# Side-chain changes in a minibinder for an EthD domain-containing protein

The target is an EthD domain-containing protein from Halobacteria.

Target sequence: MVILARRREDMSHEECIEYMEEEHAPLVQELPGLRKYQSSVPLNPDEAGFDEMAQLWFDSPEEMNDAFESEAGRRVQEDAENFLDADSALMIPVADETVRVNELD

Starting binder sequence: SGRLREAIRQIEAKARLIENGEVTEPAELARVKQEIHQNMLEAYRLKSPLVPGGPREAWRKEVKYQIFLFRVLAAFGLLDKVVETSKKVVRLLN

Here is the predicted structure of the unmutated complex.
Amino acid sequence: MVILARRREDMSHEECIEYMEEEHAPLVQELPGLRKYQSSVPLNPDEAGFDEMAQLWFDSPEEMNDAFESEAGRRVQEDAENFLDADSALMIPVADETVRVNELD
Amino acid sequence: SGRLREAIRQIEAKARLIENGEVTEPAELARVKQEIHQNMLEAYRLKSPLVPGGPREAWRKEVKYQIFLFRVLAAFGLLDKVVETSKKVVRLLN
Repeated sequence: MVILARRREDMSHEECIEYMEEEHAPLVQELPGLRKYQSSVPLNPDEAGFDEMAQLWFDSPEEMNDAFESEAGRRVQEDAENFLDADSALMIPVADETVRVNELD
Repeated sequence: SGRLREAIRQIEAKARLIENGEVTEPAELARVKQEIHQNMLEAYRLKSPLVPGGPREAWRKEVKYQIFLFRVLAAFGLLDKVVETSKKVVRLLN
């Protein structure tokens, strides 16, 4: 799943990313059944229309739902309210990833 | 308020359409789910100031959590769970 989210109106972009890295990401890593987790920060959030992108991989929609129904999932959702405009976040189910080229070290 | 009751009624009516199989076309289903979500947000906004201050935080956390689960379930088309979560949100709003 891909999540595109904007910061809260009372936070700067930098405060939002610092909170995400220090407080939120460790909670996400506790989700049961989470297979892969990546986050990306747009170079220009005002032009992009969002402050952070999260990508979460699960083996099935049911396993992802089970993760978010868990106590760890409740903590993740509750913490998102501390730094994100959660109501406006885009939640995009995606098909399996296809790696076309990867020449990174 | 009358606006709160109407929003709740819309959630119930639209969830019932899904439950009874009265909406099956993908575009229609997507619109109905979006309407449920918008009414959940409206009802939450209207109800929140009316909850007594002591229990308000616990109530707010639970309602926001169930609305979040609704979005996850709706995005992946888990319709039986979409209906169940809609009913739970209605119970919390009443």

All structures and binding outcomes here are computed predictions, not measurements.

## 1. Mutant L69->F

Problem: What does L69->F, in the binder's third helix, do to binding?

Solution: It is predicted to be severely damaging. Binder L69 rests against target F68 and E69, whereas the mutant cannot be placed reliably on the target. The larger, rigid ring may not fit there. The starting design remains the current lead.

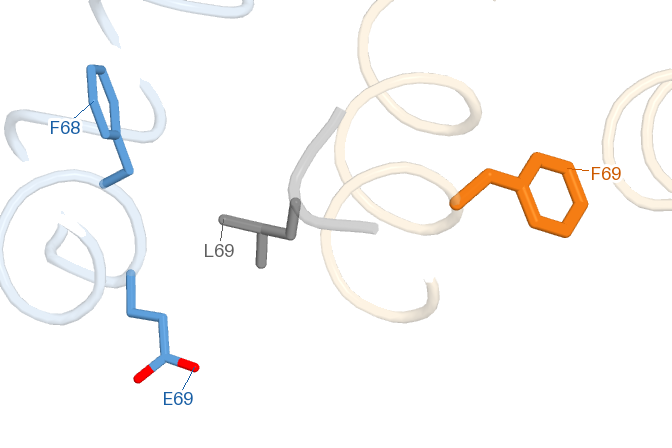
L69->F is overlaid on the earlier pose, with the old side chain gray, the new one orange, and target F68 and E69 blue. Each close-up shows one of several predicted models, with close polar atoms joined by dashes; the text goes by what most predictions agree on, which may be fewer bonds.

## 2. Mutant K64->R

Problem: How does K64->R, exchanging positive side chains in helix 3, fare?

Solution: Predicted affinity is higher, and this mutant becomes the current lead. Arginine keeps lysine's salt bridges to target E81 and D87 and adds packing against E81. Its broad, flat guanidinium group probably suits this acidic pair better.

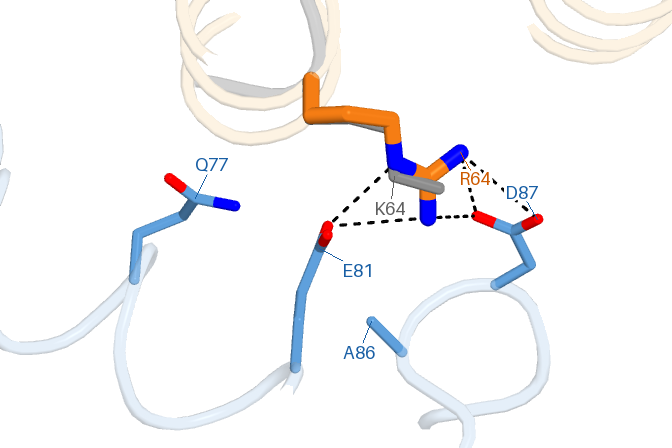
K64->R is shown with target Q77, E81, A86 and D87.

## 3. Mutant R71->P

Problem: What follows from R71->P in helix 3?

Solution: The calculation strongly disfavors it. Binder R71 hydrogen-bonds to the backbone of target A86 and A89, and with proline no dependable complex emerges. Proline cannot donate those bonds and may also distort the helix.

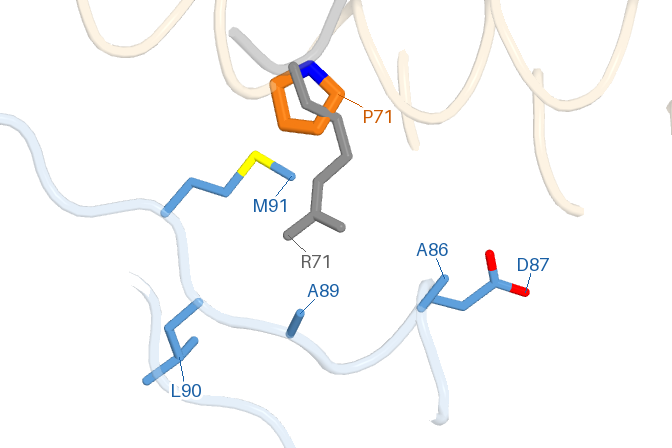
R71->P is overlaid on the earlier pose beside target A86, A89 and M91.

## 4. Mutant V72->I

Problem: Does the extra carbon of V72->I, in helix 3, matter?

Solution: Predicted binding is about the same, so valine stays. Valine contacts target F68, while isoleucine lies against target M1 and M91, apparently trading one hydrophobic fit for a comparable one.

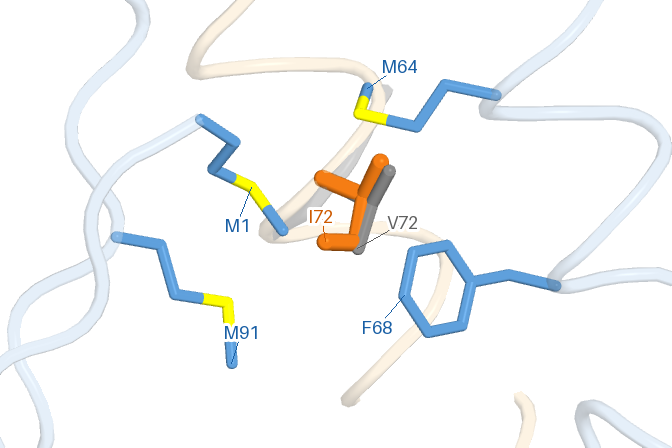
V72->I appears among target M1, M64, F68 and M91.

## 5. Mutant L73->A

Problem: What happens when L73->A shortens a side chain in helix 3?

Solution: The change is predicted to boost binding and is carried forward. Leucine presses against target N65, which alanine only grazes. Elsewhere, binder L78 gains contact with target E62, and binder E84 approaches the similarly charged target E69. Removing hydrophobic bulk beside a polar residue may let the binder settle better.

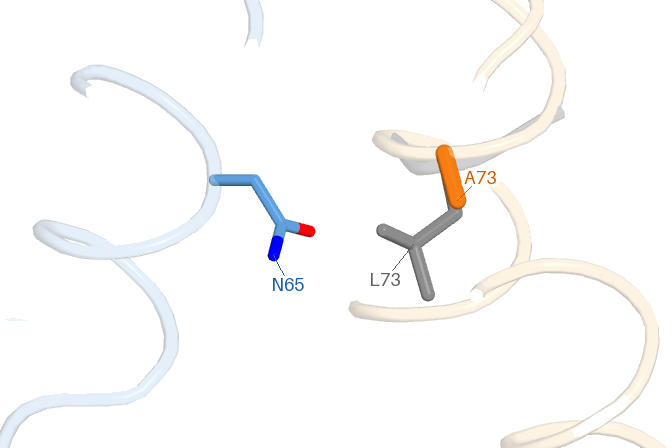
L73->A is shown beside target N65.

## 6. Mutant R64->Q

Problem: How does R64->Q, putting a neutral amide in helix 3, compare with the current lead?

Solution: Predicted affinity is lower. Arginine's salt bridges to target E81 and D87 give way to faint contact with Q77 and E81, and binder L41 in helix 2 loses its packing on D87. Positive charge seems to matter here, and R64 stays.

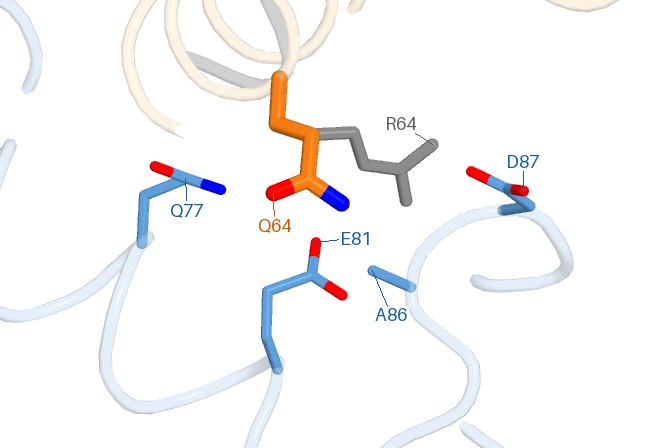
R64->Q appears with target Q77, E81, A86 and D87.

## 7. Mutant E62->H

Problem: What is the effect of E62->H in the binder's third helix?

Solution: It is predicted to diminish binding sharply. Binder E62 forms a salt bridge with target R74, and the mutant has no trustworthy docked arrangement. Histidine lacks the negative charge, which probably explains the loss.

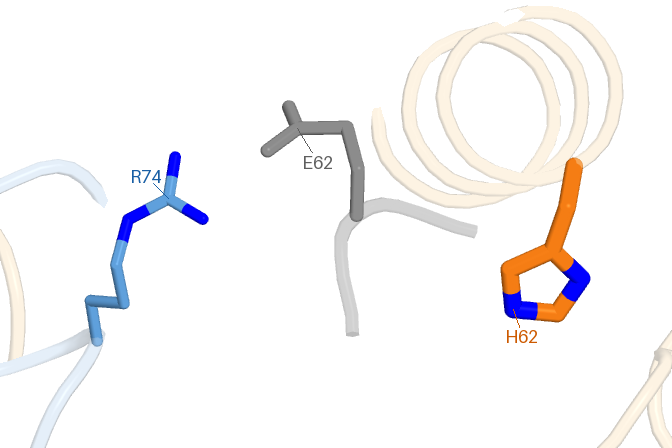
E62->H is overlaid on the earlier pose next to target R74.

## 8. Mutant F68->I

Problem: How does F68->I, an aromatic-to-aliphatic change in binder helix 3, turn out?

Solution: Predicted affinity is far lower. The binder's ring lies against target F68, Q77 and M91, but isoleucine keeps only Q77. New contact between binder A75 and target P93 does not compensate. Isoleucine seems to lack the reach and flat face this site takes.

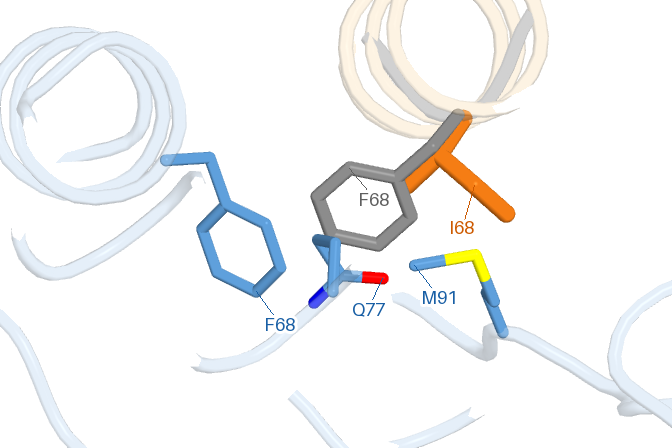
Binder F68->I is shown with target F68, Q77 and M91.

## 9. Mutant A75->K

Problem: What does A75->K do near the end of helix 3?

Solution: It is heavily disfavored by the calculation. Alanine only brushes target M91 and P93, and with lysine the binder's placement becomes uncertain. A long, charged side chain is probably hard to accommodate on this nonpolar patch.

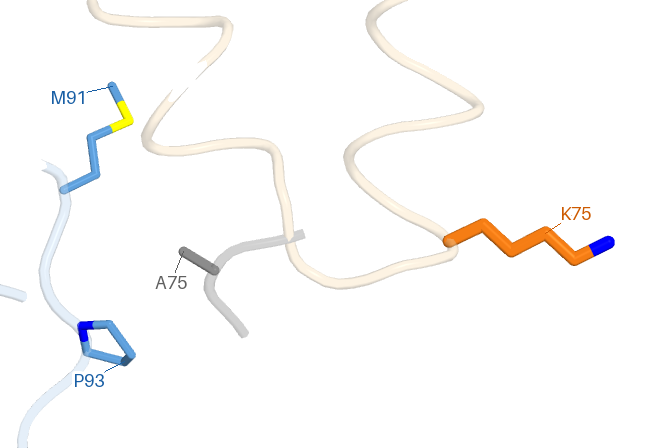
A75->K is overlaid on the earlier pose near target M91 and P93.

## 10. Mutant K81->N

Problem: Does K81->N, which removes a charge from helix 4, alter binding?

Solution: It is predicted to be tolerated, without gain, so lysine stays. The salt bridge to target E69 disappears, leaving asparagine in marginal contact with target N65 and E69. This bridge apparently contributes little overall.

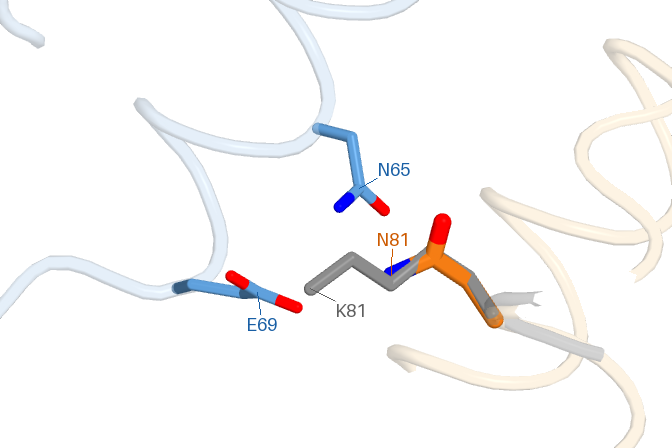
K81->N appears beside target N65 and E69.

## 11. Mutant F68->Y

Problem: What comes of adding a hydroxyl with F68->Y in binder helix 3?

Solution: The change is predicted to diminish binding. Tyrosine meets target F68, Q77 and M91 just as phenylalanine does, so the contacts do not explain the result. One possibility is the cost of burying a polar group among largely hydrophobic neighbors.

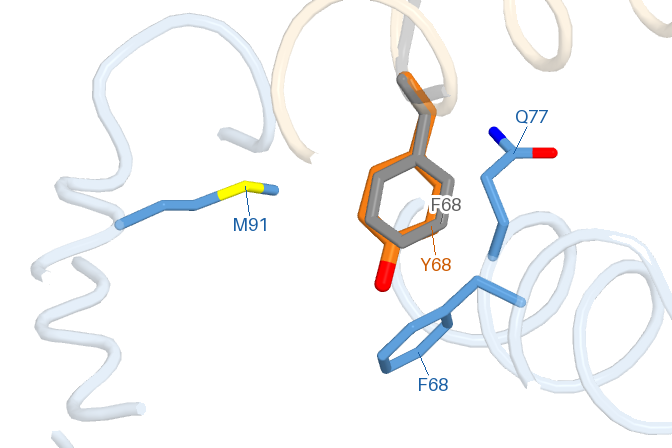
Binder F68->Y is drawn against target F68, Q77 and M91.

## 12. Mutant Y65->E

Problem: How does the binder respond to Y65->E in helix 3?

Solution: Predicted affinity falls steeply. Tyrosine hydrogen-bonds to the backbone of target F68 and E69 and lies along target R74 and Q77. Glutamate retains only the packing on R74, suggesting that a negative charge cannot replace the ring and its hydroxyl.

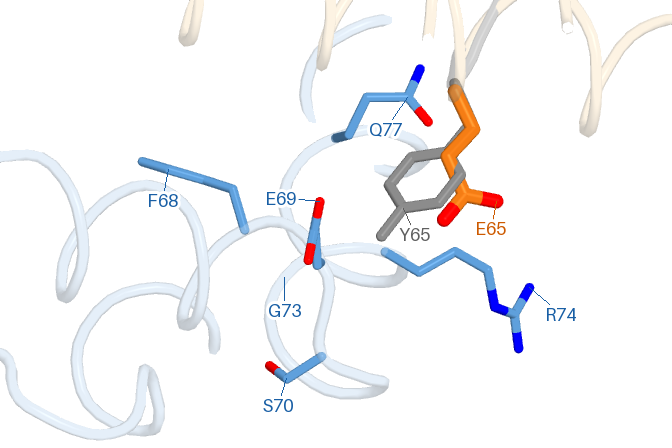
Y65->E is shown with target F68, E69, R74 and Q77.

## 13. Mutant F76->G

Problem: What happens when F76->G removes a side chain at the end of helix 3?

Solution: This is predicted to be advantageous, and the mutant becomes the current lead. Phenylalanine contacts target M1, P61, M64 and P93, while glycine only skims P61 and M64. Binder V72, however, now reaches target M64. The rigid ring may have hindered the helix's seating despite its contacts.

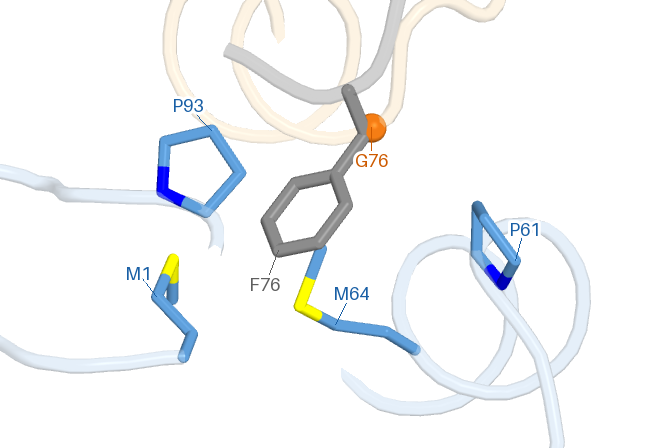
F76->G appears among target M1, P61, M64 and P93.

## 14. Mutant R71->D

Problem: What does the charge reversal R71->D in helix 3 bring?

Solution: The calculation disfavors it. Aspartate keeps contact with target M91 but loses the hydrogen bonds to the backbone of A86 and A89. Binder L41 also parts from target D87, and binder R60 loses its salt bridge to target E81. As with proline, the missing hydrogen-bond donor is a likely cause.

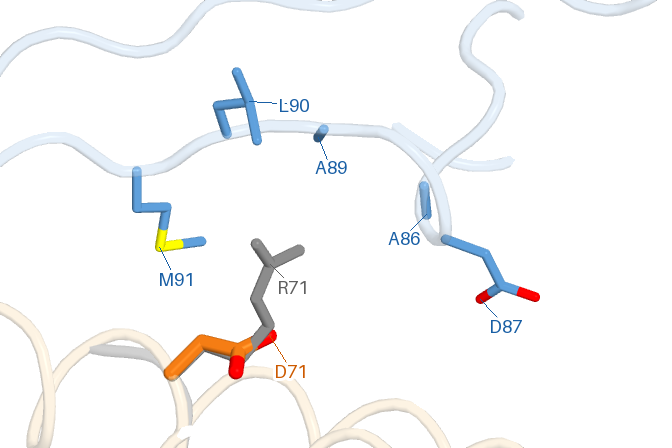
R71->D is shown with target A86, D87, A89 and M91.

## 15. Mutant L78->N

Problem: How does L78->N, in the loop after helix 3, fare?

Solution: It is predicted to be damaging. Leucine nestles against target P61, E62 and N65, whereas asparagine makes only slight contact with N65. Binder V72 gains contact with N65 and binder E84 moves away from target E69, but the lost packing seems to outweigh both.

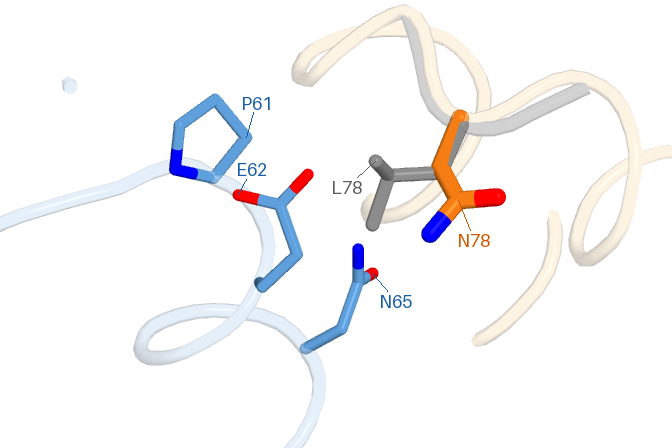
L78->N appears beside target P61, E62 and N65.

## 16. Mutant G76->L

Problem: What results from G76->L at the end of helix 3?

Solution: Predicted affinity is essentially unchanged, and glycine is retained. Where glycine hardly meets target P61 and M64, leucine packs against both, plus M1 and N65, while binder V72 loses M64. These effects may cancel, so bulk alone seems not to be penalized here.

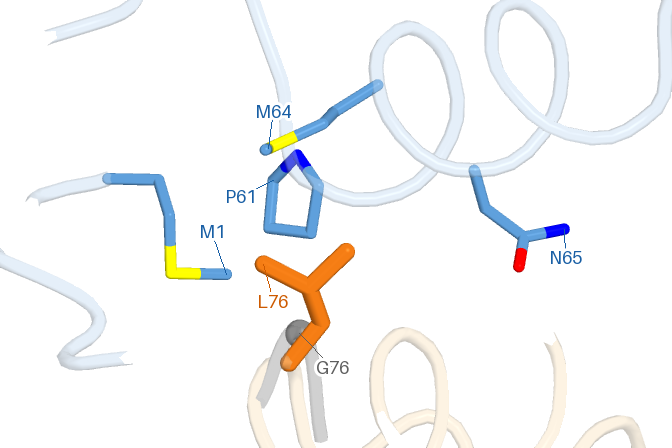
G76->L is drawn with target M1, P61, M64 and N65.

## 17. Mutant A75->T

Problem: What does A75->T, adding a small polar group to helix 3, do?

Solution: The change is predicted to be neutral, so alanine stays. Threonine keeps alanine's contact with target P93 and adds target M1. There appears to be room for a compact, uncharged side chain.

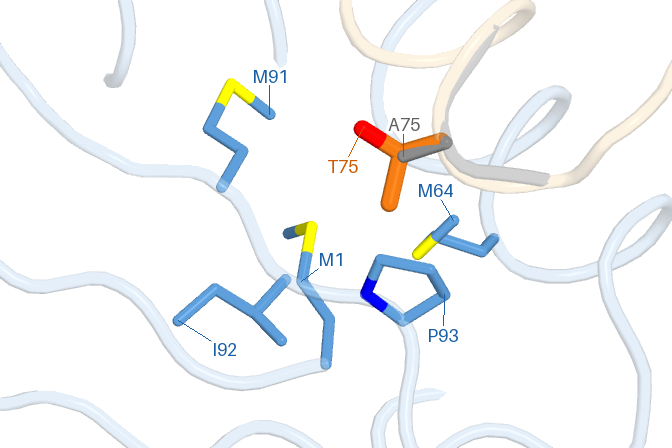
A75->T is shown near target M1, M91 and P93.

## 18. Mutant A75->V

Problem: How does the nonpolar change A75->V compare at the same position?

Solution: It is predicted to be tolerated, and the current lead stands. Valine extends the packing from target P93 to M1, M64 and M91, yet the added contact brings no clear computed benefit.

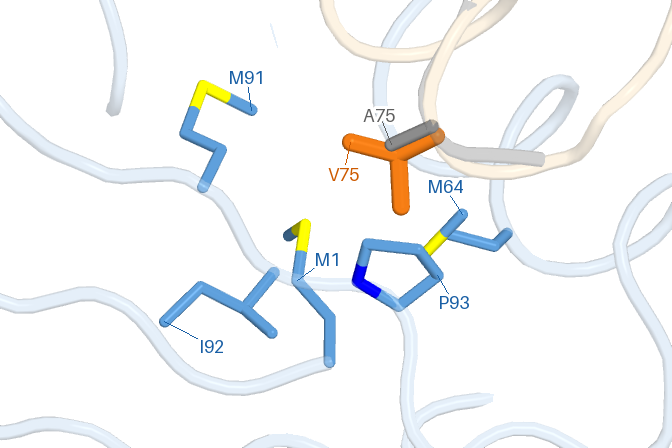
A75->V appears among target M1, M64, M91 and P93.

## 19. Mutant Y65->D

Problem: What is the effect of Y65->D in helix 3?

Solution: Predicted affinity is lower, so tyrosine stays. The hydrogen bonds to the backbone of target F68 and E69 vanish, and aspartate scarcely reaches target R74 and Q77, where the ring packed. Like glutamate, it probably offers too little surface and lacks a suitable donor.

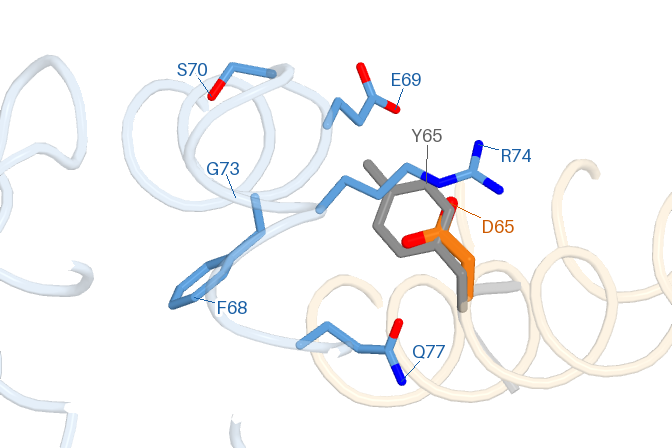
Y65->D is shown with target F68, E69, R74 and Q77.

## The final design and what this target wants

The best design in the series carries K64->R/L73->A/F76->G, and its predicted binding is far better than that of the start.

Final binder sequence: SGRLREAIRQIEAKARLIENGEVTEPAELARVKQEIHQNMLEAYRLKSPLVPGGPREAWRKEVRYQIFLFRVAAAGGLLDKVVETSKKVVRLLN

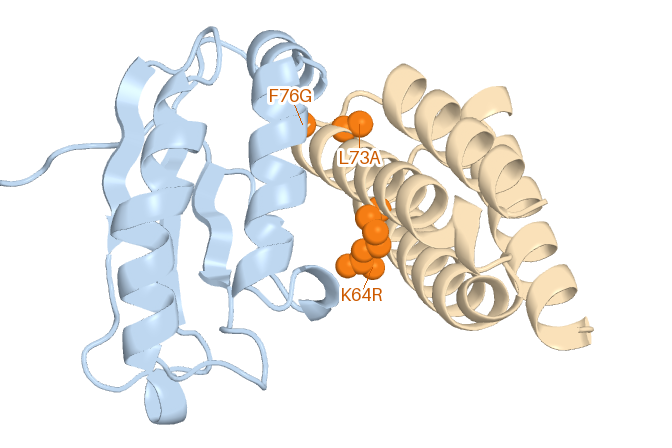
The final complex shows the target in pale blue and the binder in pale orange, with side chains that differ from the start as orange spheres.

The predictions favor an interface carried by binder helix 3. At its center, they prefer tyrosine at 65 for backbone hydrogen bonds and packing, phenylalanine at 68 against target F68 and M91, and leucine at 69. Around these, they favor glutamate at 62 facing target R74, arginine at 64 facing target E81 and D87, and arginine at 71 bonding to the backbone of target A86 and A89. In the following loop, leucine is preferred to asparagine at 78.

Toward the end of the helix, the predictions favor alanine over leucine at 73, and glycine or leucine over phenylalanine at 76. They accept valine or isoleucine at 72, small uncharged residues at 75, and loss of the salt bridge at 81 in helix 4.

The calculation argues against acids at binder 65 and 71, proline at 71, isoleucine or tyrosine at 68, phenylalanine at 69, lysine at 75, and removing the charge at 62 or 64.